The target is the bacterial divalent ion tolerance protein CutA.

Target sequence: MLVMCTVPNRDTAEILAKALVESRLAACVAIQPPGESVYRWEGRLEKSTELTLFIKTTREGYPALEAAIVRLHPYEVPEILAFDAAGLPAYMKWVSDSVIASSPLLSDSGEE

Starting binder sequence: GLPDLDGMTRREAQRFFKRLIREAKTSAMRKAVLRILVALHGAPEAAMTARQVRRALRSAGYTSERLVEQITRLYVRLRAQ

A model of the two together, with the target as the first chain:
């Protein structure tokens, strides 16, 4: 699974990428050069300099990855888009081996 | 003035830290608060001590001792939960 996430600056990109890989929620995070985003927000046309992250993970690990990004991302509604991906089998195996094999079920306790 | 940090829930504290990150004037300040936010949600072995939090904020240029101590108390309280 390929996940795209947009961050507002390189500090956020670097710290988020490190946190996701170290926790084994992602196998790899590729930080792209800064670019411009143009969008409508609260009735105004906005333009921002942002960075895109290409995050490689498993379908099973995606819910935990999404939750981690939401907790750490400076924005309350971050751009997080997930795509199924076909790929070189050896690479896909490496991705699967690098990510925590999440429980197929949510915790029964539900506390946090 | 500062909001009442002592009474914040985990969700309120998360929003507060994110606001500090967005409003940080320097890369050093932004990185310090990002590190604290990561540690707040991390595994127990990744937790920061009160000394580490205070040092990170001071080294980043947070000069208000009241703010540094209030953030430190908030972090320690929430990590203990």
């Amino acid at each position: 699974m390929l996940v795209m996430c947009t961050v507002p600056n390189r500090d956020t990109a670097e710290i988020l990428a490190k946190a996701l890989v170290e926790s084994r929620l992602a196998a790899c995070v590729a930080i792209q050069p800064p670019g411009e985003s143009v969008y409508r927000w609260e009735g105004r046309l906005e333009k921002s300099t942002e960075l895109t992250l290409f995050i490689k993970t498993t379908r099973e690990g995606y819910p935990a990855l999404e939750a981690a990004i939401v907790r750490l991302h400076p924005y309350e509604v971050p751009e997080i888009l997930a795509f199924d991906a076909a790929g070189l089998p050896a690479y896909m195996k490496w991705v699967s081996d690098s990510v925590i094999a999440s429980s197929p079920l949510l915790s029964d306790s539900g506390e946090e | 003035g500062l909001p009442d940090l002592d009474g914040m829930t985990r969700r309120e504290a998360q929003r507060f830290f994110k606001r500090l990150i967005r409003e940080a004037k320097t890369s050093a300040m932004r990185k310090a608060v990002l590190r604290i936010l990561v540690a707040l949600h991390g595994a127990p072995e990744a937790a920061m001590t009160a000394r580490q939090v205070r040092r990170a904020l001071r080294s980043a240029g947070y000069t208000s001792e009241r703010l540094v101590e209030q953030i430190t108390r908030l972090y320690v309280r929430l990590r203990a939960q």

All structures and binding outcomes described here come from computation, not from measurement.

## Mutant 1: His41Asn

His41Asn, in helix 2 of the starting design that serves as the template, is predicted to bind far worse. Both side chains rest against target Arg71, so the contacts do not explain the drop.

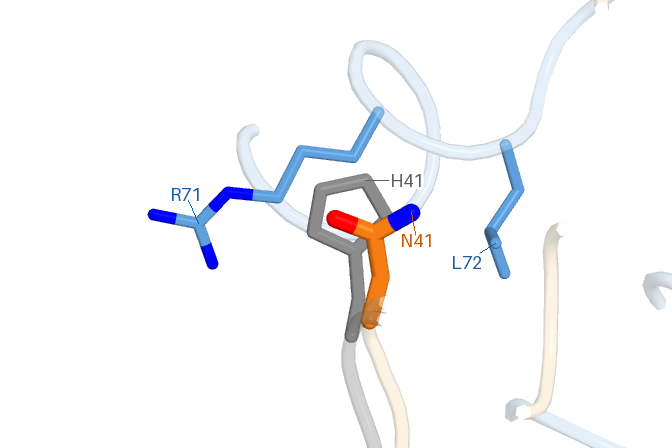
His41Asn is shown near target Arg71 and Leu72, with the old side chain in gray, the new one in orange and target residues in blue. These views use one predicted model apiece and draw its polar contacts as dashes; the description keeps to bonds found in a majority of the models.

## Mutant 2: Leu34Trp

With Leu34Trp, computed binding goes down sharply. In the template, this helix 2 leucine lies against target Asp11 and Ile15, whereas the mutant cannot be placed reliably on the target. The double ring of tryptophan may be too large for the space.

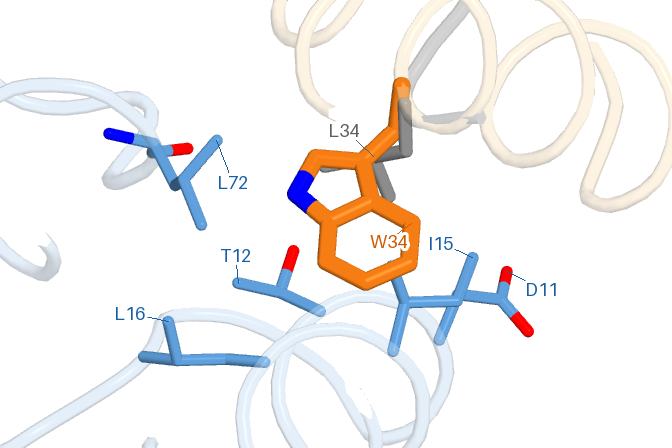
Leu34Trp is overlaid on the template's pose, with target Asp11, Thr12, Ile15, Leu16 and Leu72.

## Mutant 3: Gln14Met

The Gln14Met mutant is expected to be a weaker binder. Glutamine, in helix 1, touches target Arg71, while methionine finds no lasting contact. A polar amide probably suits this charged neighbor better than a nonpolar chain does.

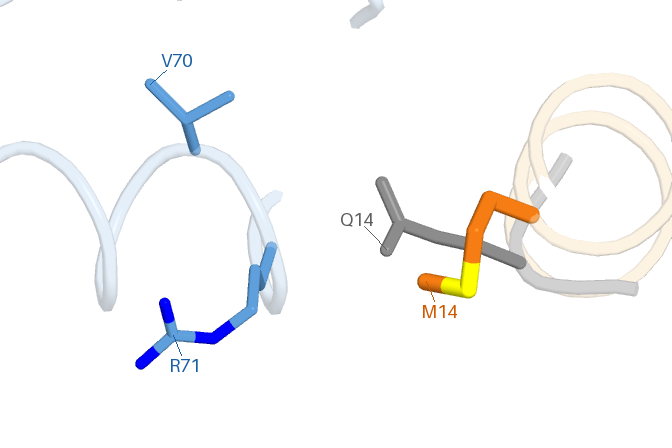
Gln14Met is shown with target Val70 and Arg71.

## Mutant 4: Ile21Val

Ile21Val leaves computed binding about the same. The shorter valine still reaches target Pro74 from helix 1, although binder Leu34 loses touch with target Asp11. Either branched hydrophobic residue appears adequate here, and the template keeps isoleucine.

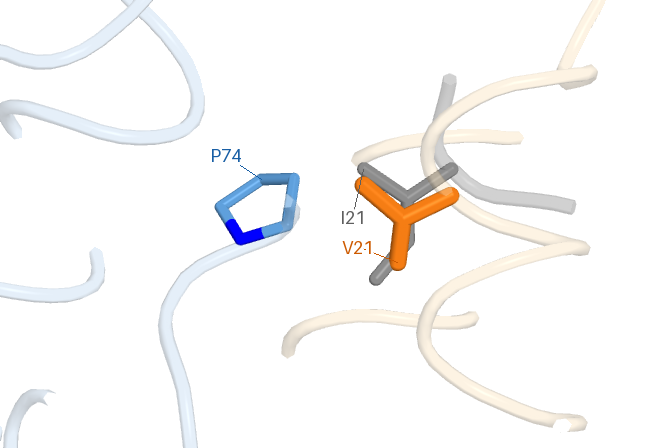
Ile21Val is shown with target Pro74.

## Mutant 5: Arg22Phe

Arg22Phe is predicted to destabilize the complex greatly. The helix 1 arginine lies along target Pro74 and Tyr75 and forms a hydrogen bond to the Pro74 backbone. Phenylalanine cannot donate that bond, which may be why the mutant has no dependable binding pose.

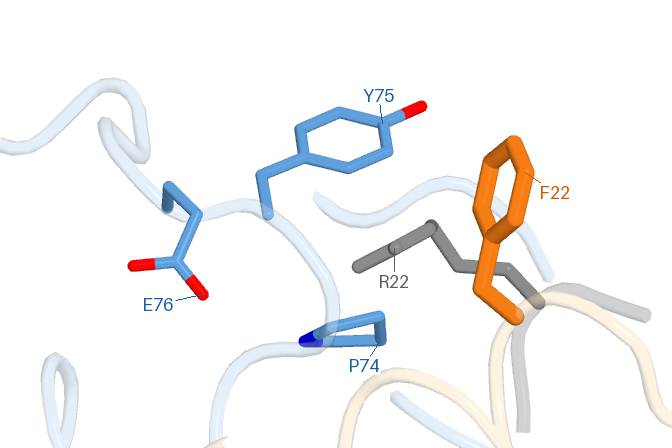
Arg22Phe is shown with target Pro74, Tyr75 and Glu76.

## Mutant 6: Leu34Phe

Computed binding goes down with Leu34Phe. The ring keeps leucine's contact with target Ile15, gives up Asp11 and reaches Thr12, Leu72 and Pro74. Touching more of the target does not help, perhaps because the bulky, nonpolar ring fits this space imperfectly.

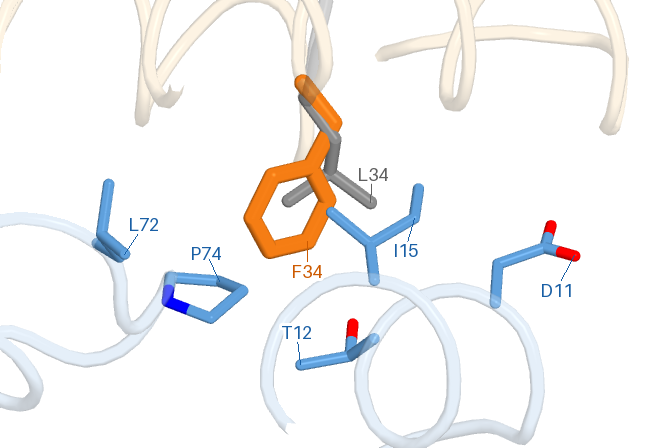
Leu34Phe is shown with target Asp11, Thr12, Ile15, Leu72 and Pro74.

## Mutant 7: Arg30His

Arg30His is expected to give a much weaker binder. From helix 2, arginine contacts target Asn9 and makes a salt bridge with Asp11. The mutant's placement is uncertain, plausibly because the shorter, mostly uncharged histidine cannot replace that ion pair.

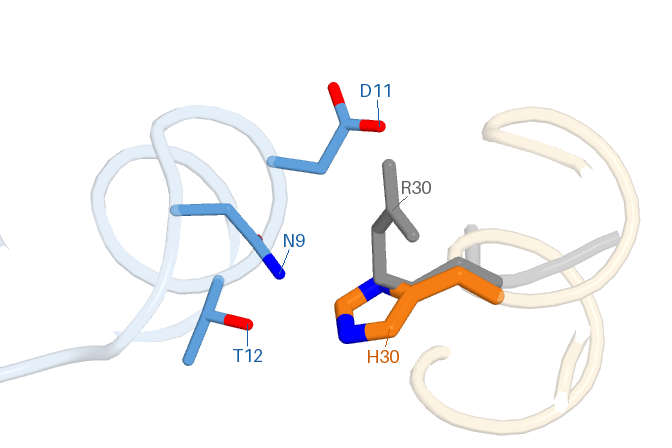
Arg30His is shown with target Asn9, Asp11 and Thr12.

## Mutant 8: Arg22Lys

The Arg22Lys mutant is predicted to bind far worse. Lysine retains the positive charge, yet no reliable complex emerges. Since phenylalanine also fares poorly, the grip on target Pro74 and Tyr75 seems to depend on arginine's reach and its flat, hydrogen-bonding guanidinium group.

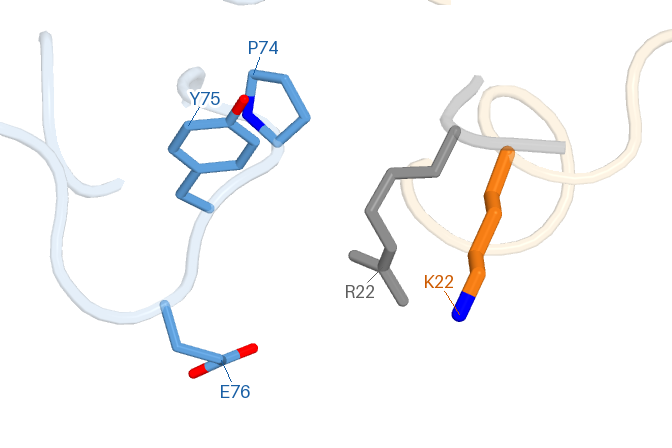
Arg22Lys is shown with target Pro74, Tyr75 and Glu76.

## Mutant 9: Leu37Glu

Leu37Glu sends computed binding steeply down. The template's helix 2 leucine makes a hydrophobic contact with target Leu72, and with glutamate the binder's position is poorly defined. The likely cost is that of pressing a charge against a nonpolar surface.

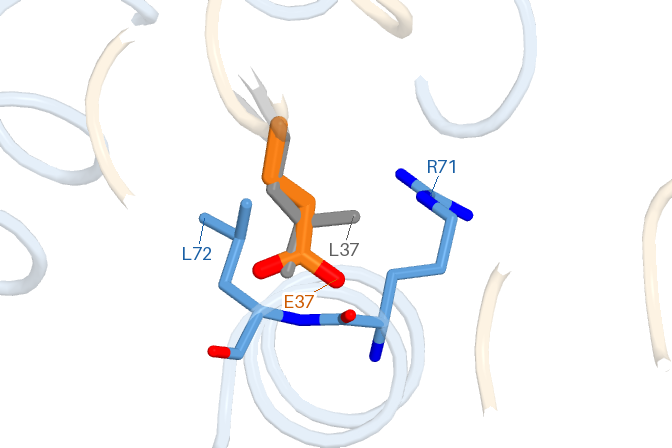
Leu37Glu is shown with target Arg71 and Leu72.

## Mutant 10: Lys31Glu

Lys31Glu is predicted to destabilize the complex severely. Lysine, also in helix 2, lies against target Ile15 and forms a salt bridge with Asp11. Reversing the charge probably turns attraction into repulsion, and the model finds no convincing arrangement for the mutant.

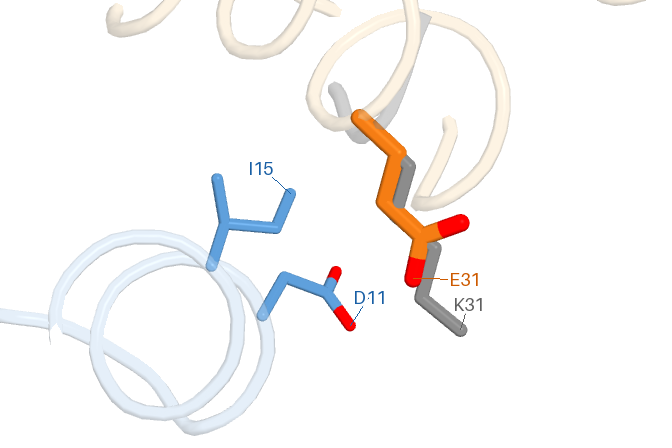
Lys31Glu is shown with target Asp11 and Ile15.

## Mutant 11: Lys18Arg

Lys18Arg is predicted to bind worse. Both helix 1 side chains touch target Pro74 and donate hydrogen bonds to the backbone of Val70 and His73, but arginine trades packing against Arg71 and His73 for Glu76. Binder Gln14 gains a hydrogen bond to the target Arg71 backbone, while binder Arg22 stops packing against Pro74. The slimmer lysine may fit this site with less disturbance to its neighbors.

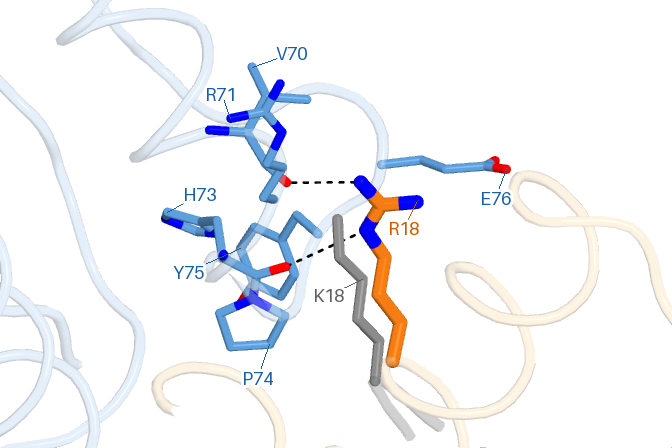
Lys18Arg is shown with target Val70, Arg71, His73, Pro74, Tyr75 and Glu76.

## Mutant 12: Arg30Val

Computed binding falls a long way with Arg30Val, and the pose becomes unreliable. Valine is short and nonpolar, so it presumably replaces neither arginine's reach to target Asn9 nor its salt bridge with Asp11.

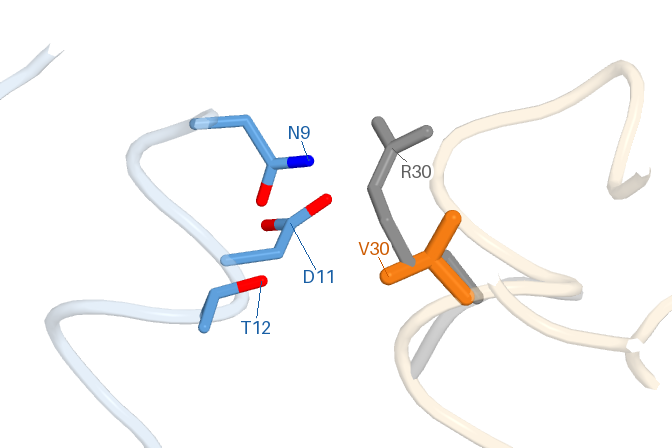
Arg30Val is shown with target Asn9, Asp11 and Thr12.

## Mutant 13: Arg30Lys

The Arg30Lys mutant is expected to be a far weaker binder. Lysine could in principle pair with target Asp11, but the prediction settles on no trustworthy complex. Together with histidine and valine, this suggests that the site needs the length and hydrogen-bonding geometry of arginine as well as its charge.

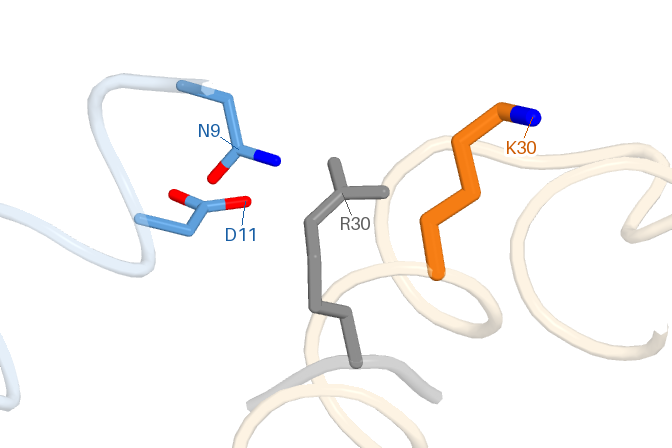
Arg30Lys is shown with target Asn9 and Asp11.

## Mutant 14: Leu34His

Leu34His is predicted to bind better. Like phenylalanine, histidine leaves target Asp11 and touches Thr12, Ile15 and Pro74, but it also forms a hydrogen bond to the Leu72 backbone. Binder His41 picks up a contact with target Leu72 as well. A compact ring that can satisfy this backbone probably explains the advantage over leucine and the larger aromatics. This mutant becomes the template.

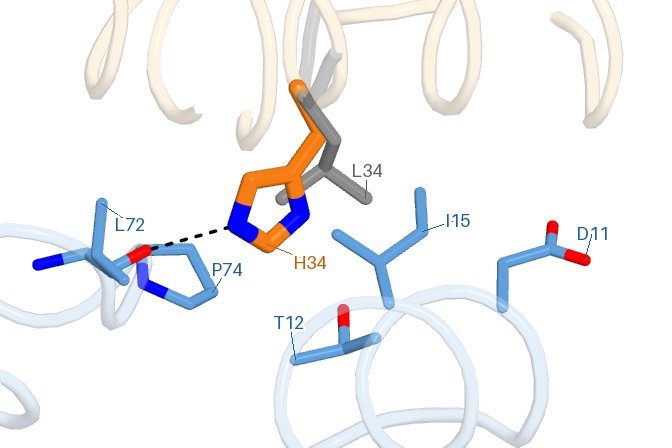
Leu34His is shown with target Asp11, Thr12, Ile15, Leu72 and Pro74.

## Mutant 15: Gly42Met

Gly42Met is predicted to stabilize the complex. Glycine, in the loop after helix 2, has no consistent target contact, whereas methionine rests against target Pro104. Binder Ala43 now also touches Pro104, and backbone-to-backbone hydrogen bonds join Ala43 to Pro104 and binder His41 to target Leu106. Methionine appears to help secure a loop near the target's C-terminus, extending the interface. The mutation joins Leu34His in the template.

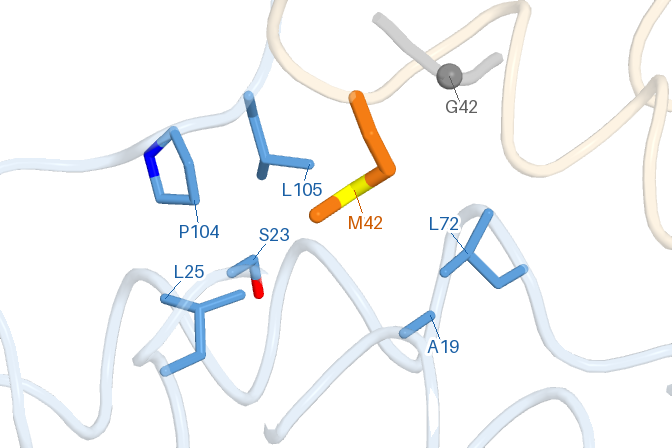
Gly42Met is shown with target Ala19, Ser23, Leu25, Leu72, Pro104 and Leu105.

## Mutant 16: Arg10Glu

With Arg10Glu, computed binding goes down. In the current template, this helix 1 arginine touches target Asp108. Glutamate makes no persistent contact, possibly because the like charges repel. A new hydrogen bond from binder Gln14 to the target Arg71 backbone does not make up the difference.

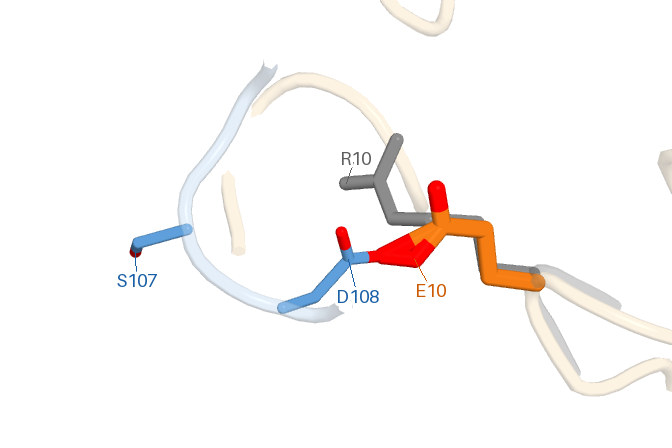
Arg10Glu is shown with target Ser107 and Asp108.

## Mutant 17: Arg30His

Arg30His, now on the template carrying His34 and Met42, is again predicted to bind far worse. This time a pose is obtained, in which histidine touches target Asp11 and forms a hydrogen bond to Thr12. The salt bridge and the Asn9 contact are gone, and binder Arg22 no longer packs against target Pro74. The new bond seems a poor substitute for arginine's ion pair.

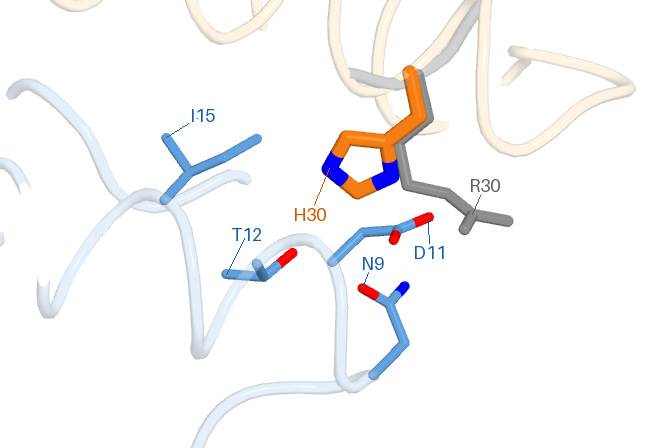
Arg30His is shown with target Asn9, Asp11, Thr12 and Ile15.

## Mutant 18: Ser27Leu

Ser27Leu is expected to make a much weaker binder. The helix 2 serine forms a hydrogen bond to target Asp11, while leucine only grazes Asn9. Binder Arg35 and Val38 gain contacts with target Ile15, as does Met42 with target Ala19. However, binder Lys18 stops packing against target His73, and Arg22 loses both its packing and its hydrogen bond at Pro74. The bulkier, nonpolar residue appears to shift the binder, loosening helix 1.

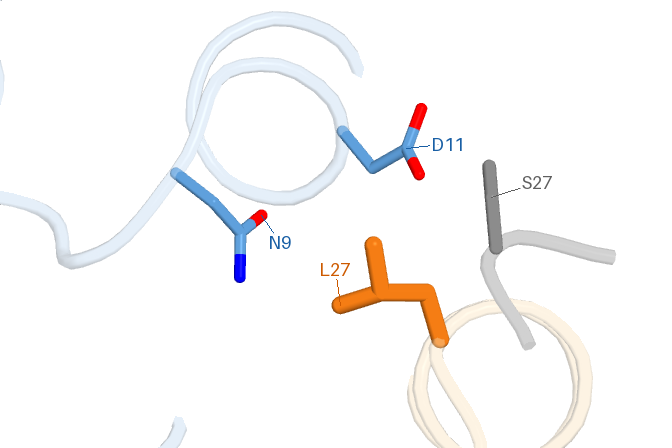
Ser27Leu is shown with target Asn9 and Asp11.

## The final design

The best design carries Leu34His and Gly42Met. It is predicted to bind far better than the starting design, and its interface is modelled with confidence.

Final binder sequence: GLPDLDGMTRREAQRFFKRLIREAKTSAMRKAVHRILVALHMAPEAAMTARQVRRALRSAGYTSERLVEQITRLYVRLRAQ

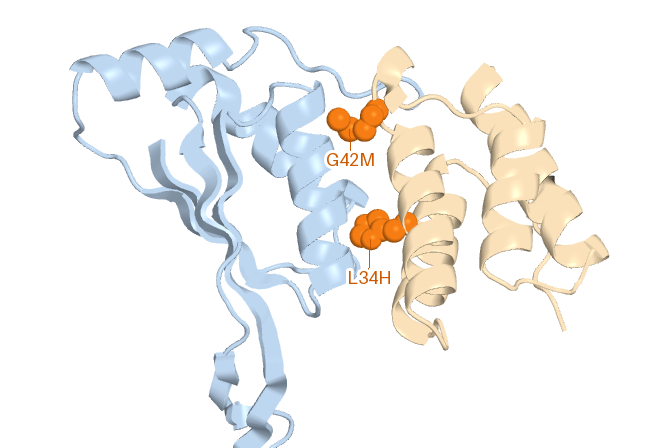
The final complex is shown with the target in pale blue, the binder in pale orange and the side chains that differ from the start as orange spheres.

## What the target favors

Around target Asp11, the predictions favor a small hydrogen-bonding residue at binder position 27, arginine specifically at 30 and a positive charge at 31. Along target Val70 to Tyr75, they favor lysine at 18 and arginine at 22, both bonding to the backbone. Glutamine at 14 and histidine at 41 are preferred beside target Arg71, and either isoleucine or valine serves at 21 against Pro74.

Between these regions, the predictions favor histidine at binder position 34, which combines packing with a hydrogen bond to the target Leu72 backbone, and a hydrophobic residue at 37. Toward the target's C-terminus, they favor methionine at 42 against Pro104 and arginine at 10 near Asp108.

The changes to avoid, by these predictions, are negative charges facing target Asp11, Asp108 or Leu72, large aromatics at binder position 34, and nonpolar replacements at 14, 22, 27 or 30. Even exchanging lysine and arginine lowers computed binding at 18, 22 and 30, so side-chain shape appears to matter along with charge.